Revising a nanobody against the helical face of a UPF0102 protein

The surface covered by this binder is a shallow, mostly helical patch. Small alanines and a proline leave room for greasy side chains, glutamates line the edge, and a strand and some loops close off the far side. It belongs to the UPF0102 protein SAMN05421779_104404 from Rhodospirillales, and the binder is a nanobody. Everything said here about binding is a computer's prediction, and the structures are models too; nothing was measured.

Target: MIETPPTADSKGRRAENVAALTLRFLGWQIEARRFTSGRGSGAGEVDLVARKGPVLAFIEVKARPTTTEALEAVTADQRQRIARAAEGWIAKHPSDAQAQIRFDVIAVPASGRPLHLADAWRPEPEDSAKPRERWRGFAQNT

Starting nanobody: QVQLQESGGGLVQAGGSLRLSCAASGSIESFITLGWYRQAPGKQREFVAISFFGRNVYAGSVKGRFTISRDNAKNTVYLQMNSLEPEDTAVYYCNVNVYDRSYWGQGTQVTVSA

Co-folded model of the target and the binder:
């Protein structure tokens, strides 16, 4: 009988649980865990949504020993998905439109305290500068 | 400290369009949450549109009809309002949120007649 190794989801859920407990000890209210919005390639996803005072933070949790390593582990694709999650959250909870929206990272080391990096990164703007390729093709189609 | 000045309100027939402007006295960097809110007589102020980090979110009642935009070089926020309905009649307020401070304009009246 062969033992099944732990999955990546199992490891990530343990780190998320530790992060959520730490946040609550520090006075944060956890509004949601593993919040998702939308479908397919346009889906939003974030590990934690938490509030403290005027701040509404969208928080990604990484099992890493330092905040620098945890931040580096949040890929460009993940940043886009987290930003879409924030859009979906505001659409569902319009009263939160006045919150100070922030994007944080929590590093959860194998031992020792979780480390919270506030305002760790900021979403890039949507691609709004791209020219209209279809319009150019239409103009050439005299 | 941020001072906000709205303009562009007025009277318009249903189906018409208006463009609201909000000039800010300070920089409106991409990390600053910008928004438009409105308040009809006897009602609570309600969310219309938010722009944060280059992302835009709309109240369901205005999605597809209203467009928020910003020009950071001019420190100005815009609300393009198309297909206006009488239910859009309200005082429209510009809002800027900087860290733990929220700044509001004085408002501009929009009236949509049948």

Residues are numbered sequentially along each chain as shown, not by an antibody scheme. In the starting model, the nanobody's second loop (CDR2) did most of the work. Its Phe52 lay against target Ala86, Glu87 and Ile101, and its Phe53 against Phe103, Arg122 and Pro123. Arg55 formed salt bridges with target Glu87 and Glu126, while Val57 sat against Glu87, Ile90 and Ala91. Nearby, binder Ile50 met Ala97 and framework Phe47 met Pro94.

The first variant changed the binder by Ser30 to Asn, in CDR1, and Tyr99 to Asn, in CDR3. What followed for predicted binding was an enhancement, a plain one, and the variant became the best design so far. The contacts do not explain it. Residue 30 had no steady partner before or after, and residue 99 only grazed target Gln100 in both models. The two replacements came together, so neither can claim the gain.

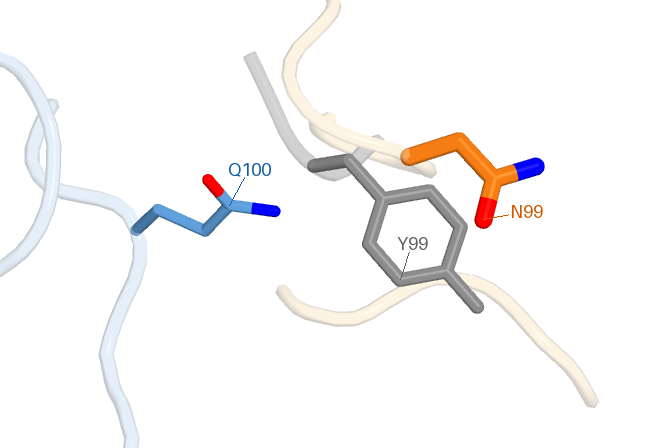
Close-up of Tyr99 to Asn, with the old side chain gray, the new one orange and target Gln100 blue. Only one of the repeated predictions is pictured each time, with dashes for its possible hydrogen bonds; the text follows the consensus of the predictions, so the two can differ.

The next variant carried Phe53 to Val, in CDR2, and Asp100 to Ser, in CDR3. Predicted binding after these replacements was far weaker, and the design was dropped. Phe53 had covered target Phe103, Arg122 and Pro123, while Asp100 had only brushed Gln100. The model could not place the variant reliably, so no new contacts can be read. Valine's smaller side chain probably fills less of the Phe53 site, but the paired change leaves the cause open.

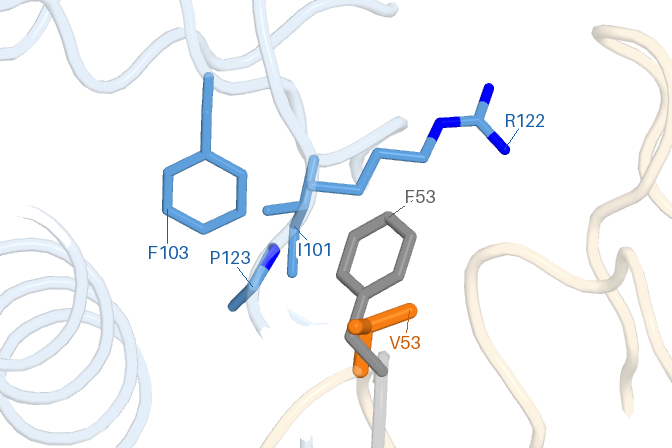
Close-up of Phe53 to Val, the variant laid onto the earlier design's pose, with target Ile101, Phe103, Arg122 and Pro123.

Phe53 to Leu was then combined with Val57 to Thr, both in CDR2. The pair was expected to weaken binding greatly, and the best design so far stayed in place. Phe53 had its aromatic contacts as before, and Val57 lay against target Glu87, Ile90 and Ala91. Again no trustworthy placement emerged. Both replacements trim greasy surface, which may have cost too much at once, though the pair cannot say which mattered more.

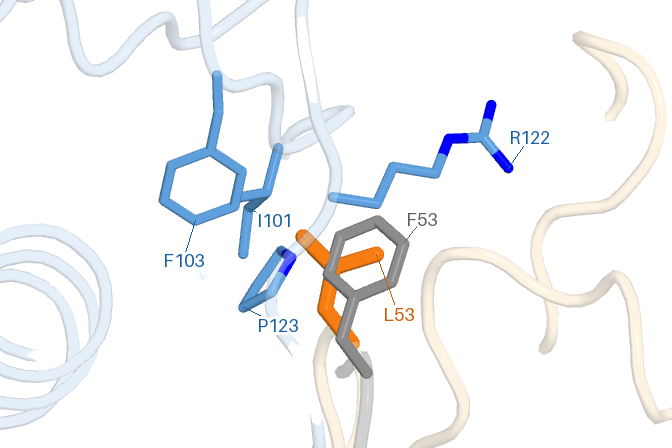
Close-up of Phe53 to Leu, the variant laid onto the earlier design's pose, with target Ile101, Phe103, Arg122 and Pro123.

Next came Gly54 to Arg, at the tip of CDR2, made alone: a variant probably looser than the best design so far, by a plain margin, and not kept. Glycine had only skimmed target Pro125, whereas Arg54 lay firmly against it. The whole binder also shifted in the model. The likeliest reading is that a long side chain, arriving beside bulky Phe53, disturbed the fit by more than its new contact repaid.

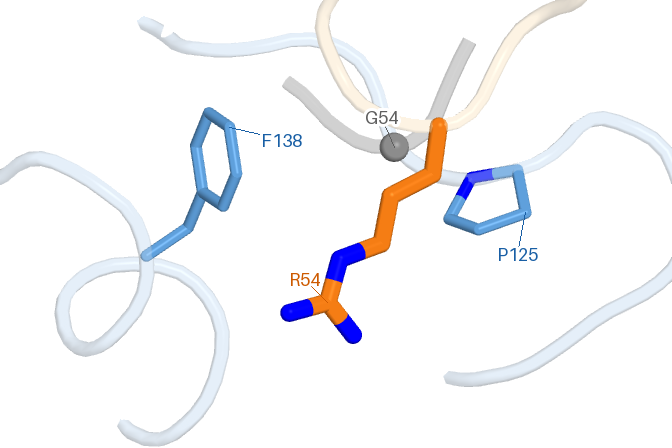
Close-up of Gly54 to Arg, with target Pro125 and Phe138.

The following variant joined Val57 to Asn, in CDR2, with Asn97 to Tyr, in CDR3. As for its predicted standing, the binder ended up binding much worse, and it was set aside. Val57 had rested on target Glu87, Ile90 and Ala91, and Asn97 had lightly touched Gln98. The variant had no dependable pose. Asparagine is a poorer match than valine for Ile90 and Ala91, and tyrosine adds bulk at 97; either could have contributed.

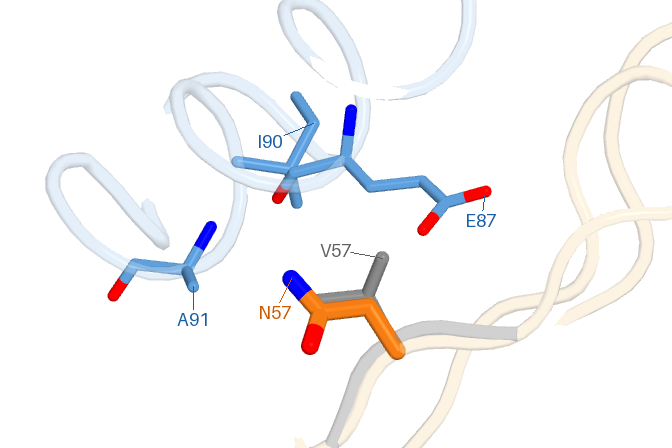
Close-up of Val57 to Asn, the variant laid onto the earlier design's pose, with target Glu87, Ile90 and Ala91.

With Phe53 to Ser alone, the binder likely ranked far below the best design so far, which was therefore retained. Ser53 kept contact with target Pro123 but lost Phe103 and Arg122. Neighbors compensated in part: binder Ile50 reached Ile90, and Phe52 reached Phe103. Because this was a single replacement, it shows the value of Phe53 in that design. The small, polar serine presumably could not replace the buried aromatic surface.

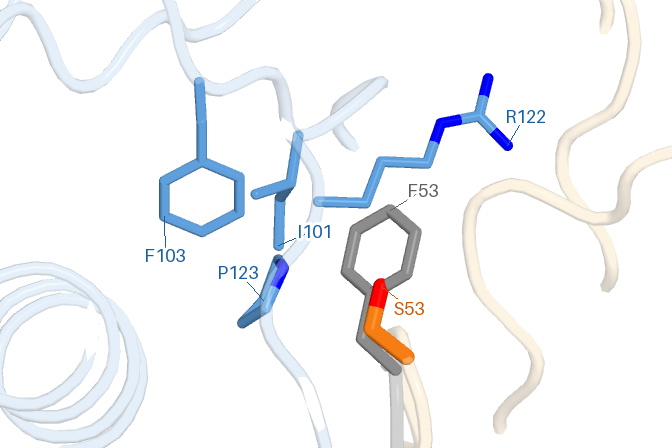
Close-up of Phe53 to Ser, with target Ile101, Phe103, Arg122 and Pro123.

The binder was next changed by Val57 to Trp, in CDR2, and Asn97 to Asp, in CDR3. What followed for predicted binding was a large impairment, so neither replacement was carried forward. Val57 had fitted against target Glu87, Ile90 and Ala91; Asn97 had only touched Gln98. The model gave no reliable pose. Tryptophan is much larger than valine and may be too big for this spot, although the change at 97 blurs the lesson.

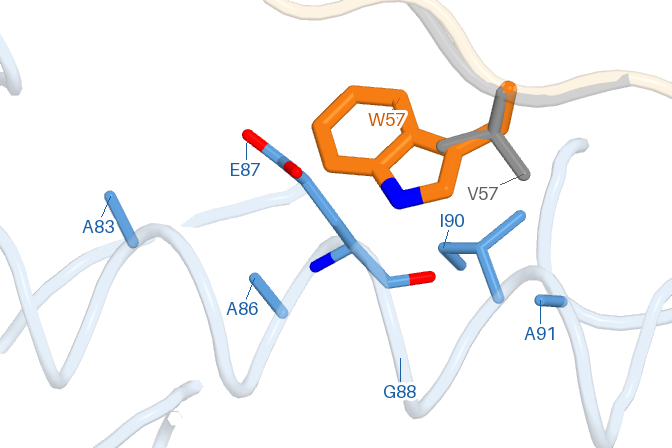
Close-up of Val57 to Trp, the variant laid onto the earlier design's pose, with target Ala83, Ala86, Glu87, Gly88, Ile90 and Ala91.

Another CDR2 pair was Arg55 to Tyr with Val57 to Arg. Predicted binding after it was far weaker, and the earlier design remained the reference. Arg55 had formed salt bridges with target Glu87 and Glu126, and hydrogen bonds to Gln80 and to the backbone of Glu124. Tyrosine cannot supply that positive charge, while Arg57 puts a charge where valine had met Ile90 and Ala91. Both are plausible costs, but with no confident placement they cannot be separated.

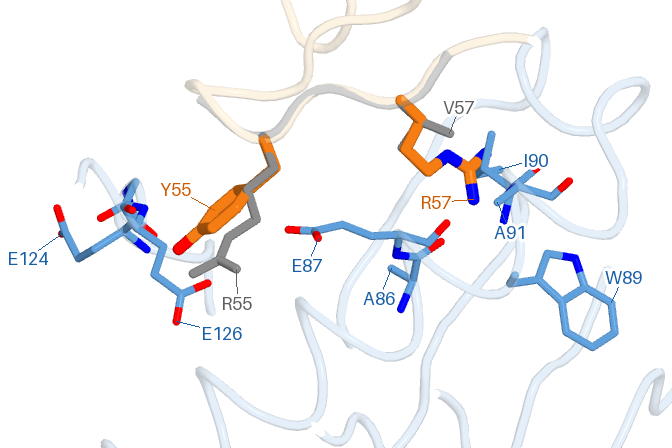
Close-up of Arg55 to Tyr and Val57 to Arg, the variant laid onto the earlier design's pose, with target Ala86, Glu87, Trp89, Ile90, Ala91, Glu124, Pro125 and Glu126.

Ile32 to Leu, in CDR1, together with Phe53 to Arg, in CDR2, was expected to weaken binding greatly, and the variant was not adopted. Leu32 rested on target Ile101. Arg53 made salt bridges with Glu87 and Asp127, and hydrogen bonds to Gln80 and the backbone of Glu124. Yet Phe52 lost Ile101, and Arg55 lost its packing against Glu87. The new polar contacts apparently did not make up for the lost greasy ones.

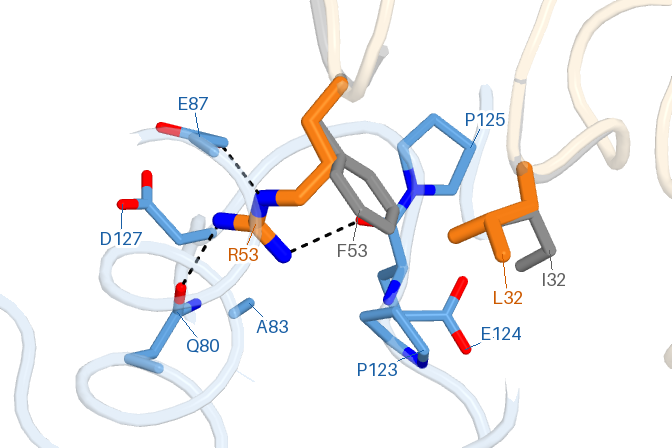
Close-up of Phe53 to Arg and Ile32 to Leu, the old binder laid onto the new pose, with target Gln80, Ala83, Glu87, Pro123, Glu124, Pro125 and Asp127.

Then Phe53 to Leu was paired with Gly54 to Arg, giving a variant probably tighter than the best design so far, by a plain margin; it took over that place. Leu53 nestled against target Ala83, Glu87 and Pro123. Arg54 lay along Glu126, and its backbone hydrogen-bonded to Glu87, despite Arg84 nearby. The binder shifted, so that Thr33 hydrogen-bonded to the backbone of Ala97 and Ile50 reached Pro94, while Arg55 gave up Gln80 and Ala83. Perhaps the slimmer leucine made room for the arginine. Arg54 alone had done worse beside Phe53, so the gain seems to belong to the combination.

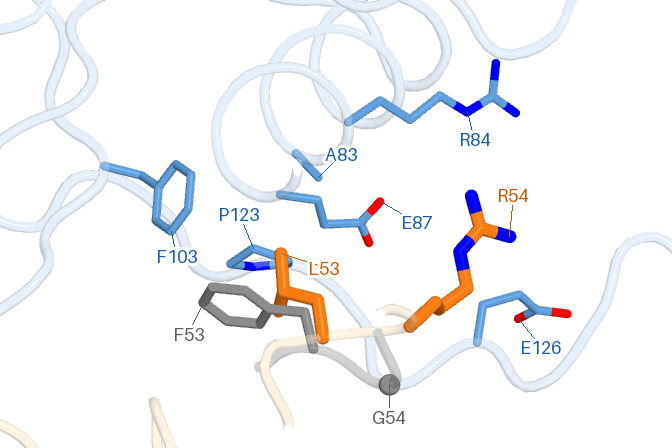
Close-up of Phe53 to Leu and Gly54 to Arg, the old binder laid onto the new pose, with target Ala83, Arg84, Glu87, Phe103, Pro123 and Glu126.

On this new background, Phe52 to Tyr was tried with Leu53 to Asn, both in CDR2. As for the computed result, the binder ended up binding far worse, and the pair was discarded. Phe52 had sat among target Ala86, Glu87, Ile90 and Ile101, with Leu53 beside it. In the variant the binder settled elsewhere, with Tyr52 against Leu115 and Asn53 merely near Arg113. Adding polarity at two adjacent greasy positions probably undermined the original site.

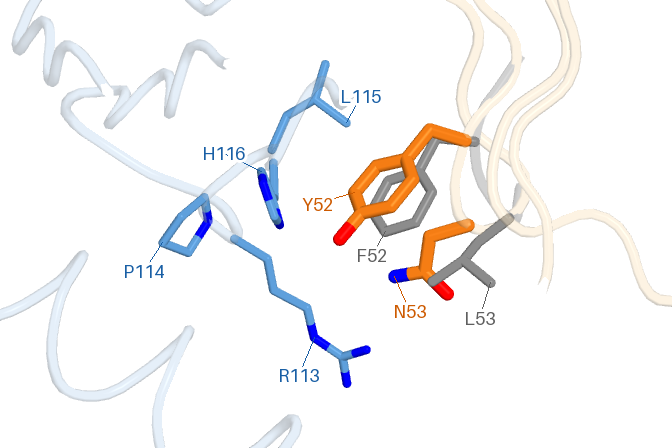
Close-up of Phe52 to Tyr and Leu53 to Asn, the old binder laid onto the new pose, with target Arg113, Pro114, Leu115 and His116.

With Ile32 to Leu, in CDR1, and Asn99 to Lys, in CDR3, the binder likely ranked alongside the best design so far, which was left unchanged. Leu32 kept the isoleucine's contact with target Ile101, as expected of two greasy side chains of similar size. Asn99 had hydrogen-bonded to Arg122; Lys99 instead passed loosely by Gln100, Asp119 and Arg122. Attraction to the aspartate may have offset repulsion from the arginine.

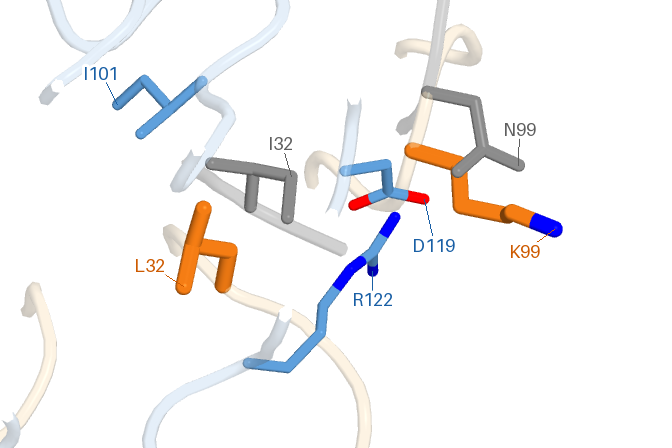
Close-up of Asn99 to Lys and Ile32 to Leu, with target Ile101, Asp119 and Arg122.

The binder was then changed by Arg54 to Glu alone, in CDR2. What followed for predicted binding was a large impairment, and Arg54 stayed. The arginine had lain along target Glu126, with its backbone bonded to Glu87. Glutamate reverses the charge beside those two acidic residues, so repulsion is the likely reason, even with Arg84 close by. The variant had no reliable pose to confirm it.

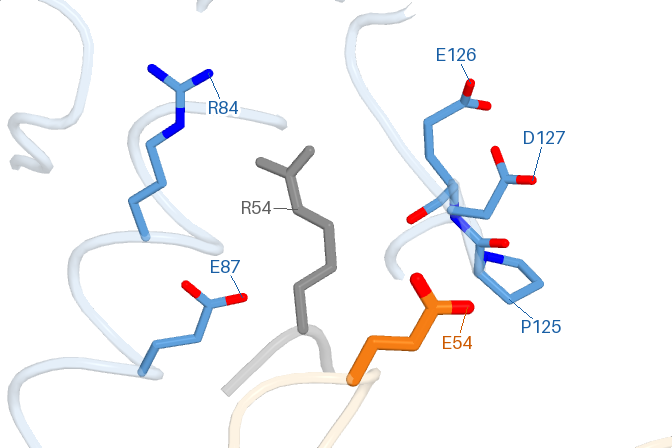
Close-up of Arg54 to Glu, the variant laid onto the earlier design's pose, with target Arg84, Glu87, Pro125, Glu126 and Asp127.

Val57 to Thr returned, this time alone. Predicted binding after the replacement was stronger, by a plain margin, and the variant became the best design so far. Valine had rested on target Ala91, and threonine, nearly the same size, did likewise. The contacts therefore do not account for the gain. They show only that threonine fits here, now that Leu53 and Arg54 are both present.

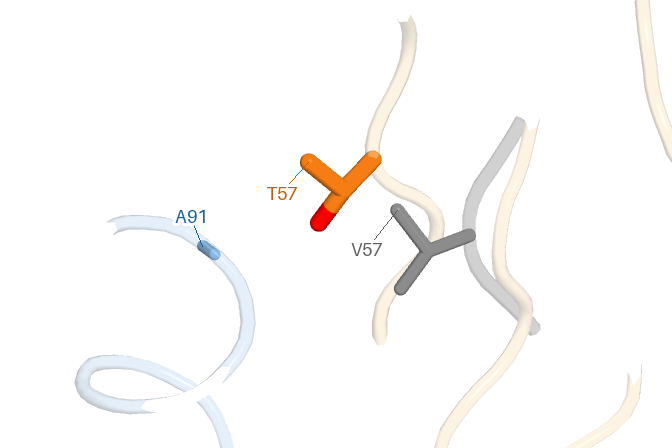
Close-up of Val57 to Thr, with target Ala91.

Asn97 to Tyr, in CDR3, was also tested alone. It was expected to weaken binding, plainly rather than drastically, and was not kept. Asn97 had just touched target Ala97 and Gln98; Tyr97 pressed on Gln98, Ala99 and Gln100. Binder Asp100 gained a hydrogen bond to Gln100, but the binder shifted and Asn99 lost its bond to Arg122. The extra bulk probably forced that compromise.

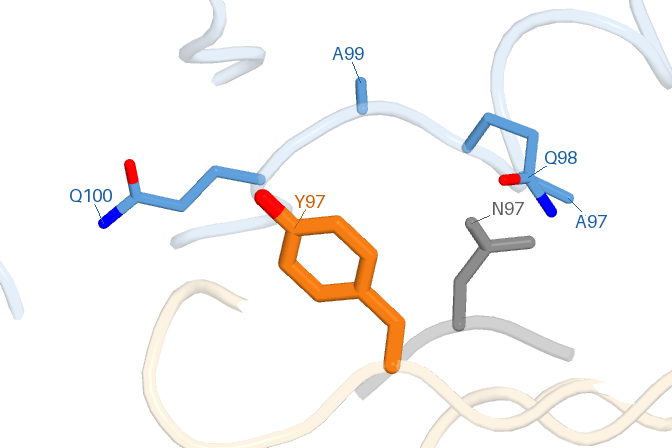
Close-up of Asn97 to Tyr, with target Ala97, Gln98, Ala99 and Gln100.

The overall best was thus the variant with Thr57, which also carried Asn30, Leu53, Arg54 and Asn99. It was predicted to bind far better than the starting nanobody, through a confidently modelled interface.

Final nanobody: QVQLQESGGGLVQAGGSLRLSCAASGSIENFITLGWYRQAPGKQREFVAISFLRRNTYAGSVKGRFTISRDNAKNTVYLQMNSLEPEDTAVYYCNVNVNDRSYWGQGTQVTVSA

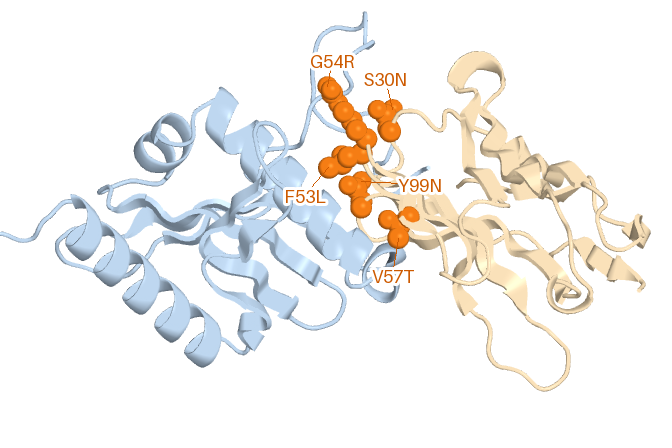
The whole final complex, with the target pale blue, the binder pale orange and the side chains that differ from the start shown as orange spheres.

For this target, the predictions favor a greasy CDR2 core with positive charge at its rim. Phe52 fills the space among target Ala86, Ile90 and Ile101, helped by Ile50 and Phe47 near Pro94; of these, only Phe52 was varied, and only alongside its neighbor. Position 53 wants a greasy side chain matched to residue 54: phenylalanine beside glycine, or leucine beside arginine. Serine failed there by itself; valine, asparagine and arginine failed in company with other changes. Arg54 suits the acidic edge at Glu87 and Glu126 once Leu53 is present, and glutamate there is best avoided. Arg55 also faces acidic residues, and is probably worth keeping, though it was replaced only together with Val57.

Position 57 favors a small side chain against Ala91, with threonine best in the final setting; asparagine, tryptophan and arginine all did badly, but never alone. At 32, leucine seems able to stand in for isoleucine against Ile101. In CDR3, the predictions favor a compact Asn97 over tyrosine, while position 99 seems to tolerate asparagine or lysine. The broader lesson is that neighboring replacements should be judged together, since leucine at 53, arginine at 54 and threonine at 57 each appeared in a losing variant before finding a place in the best one.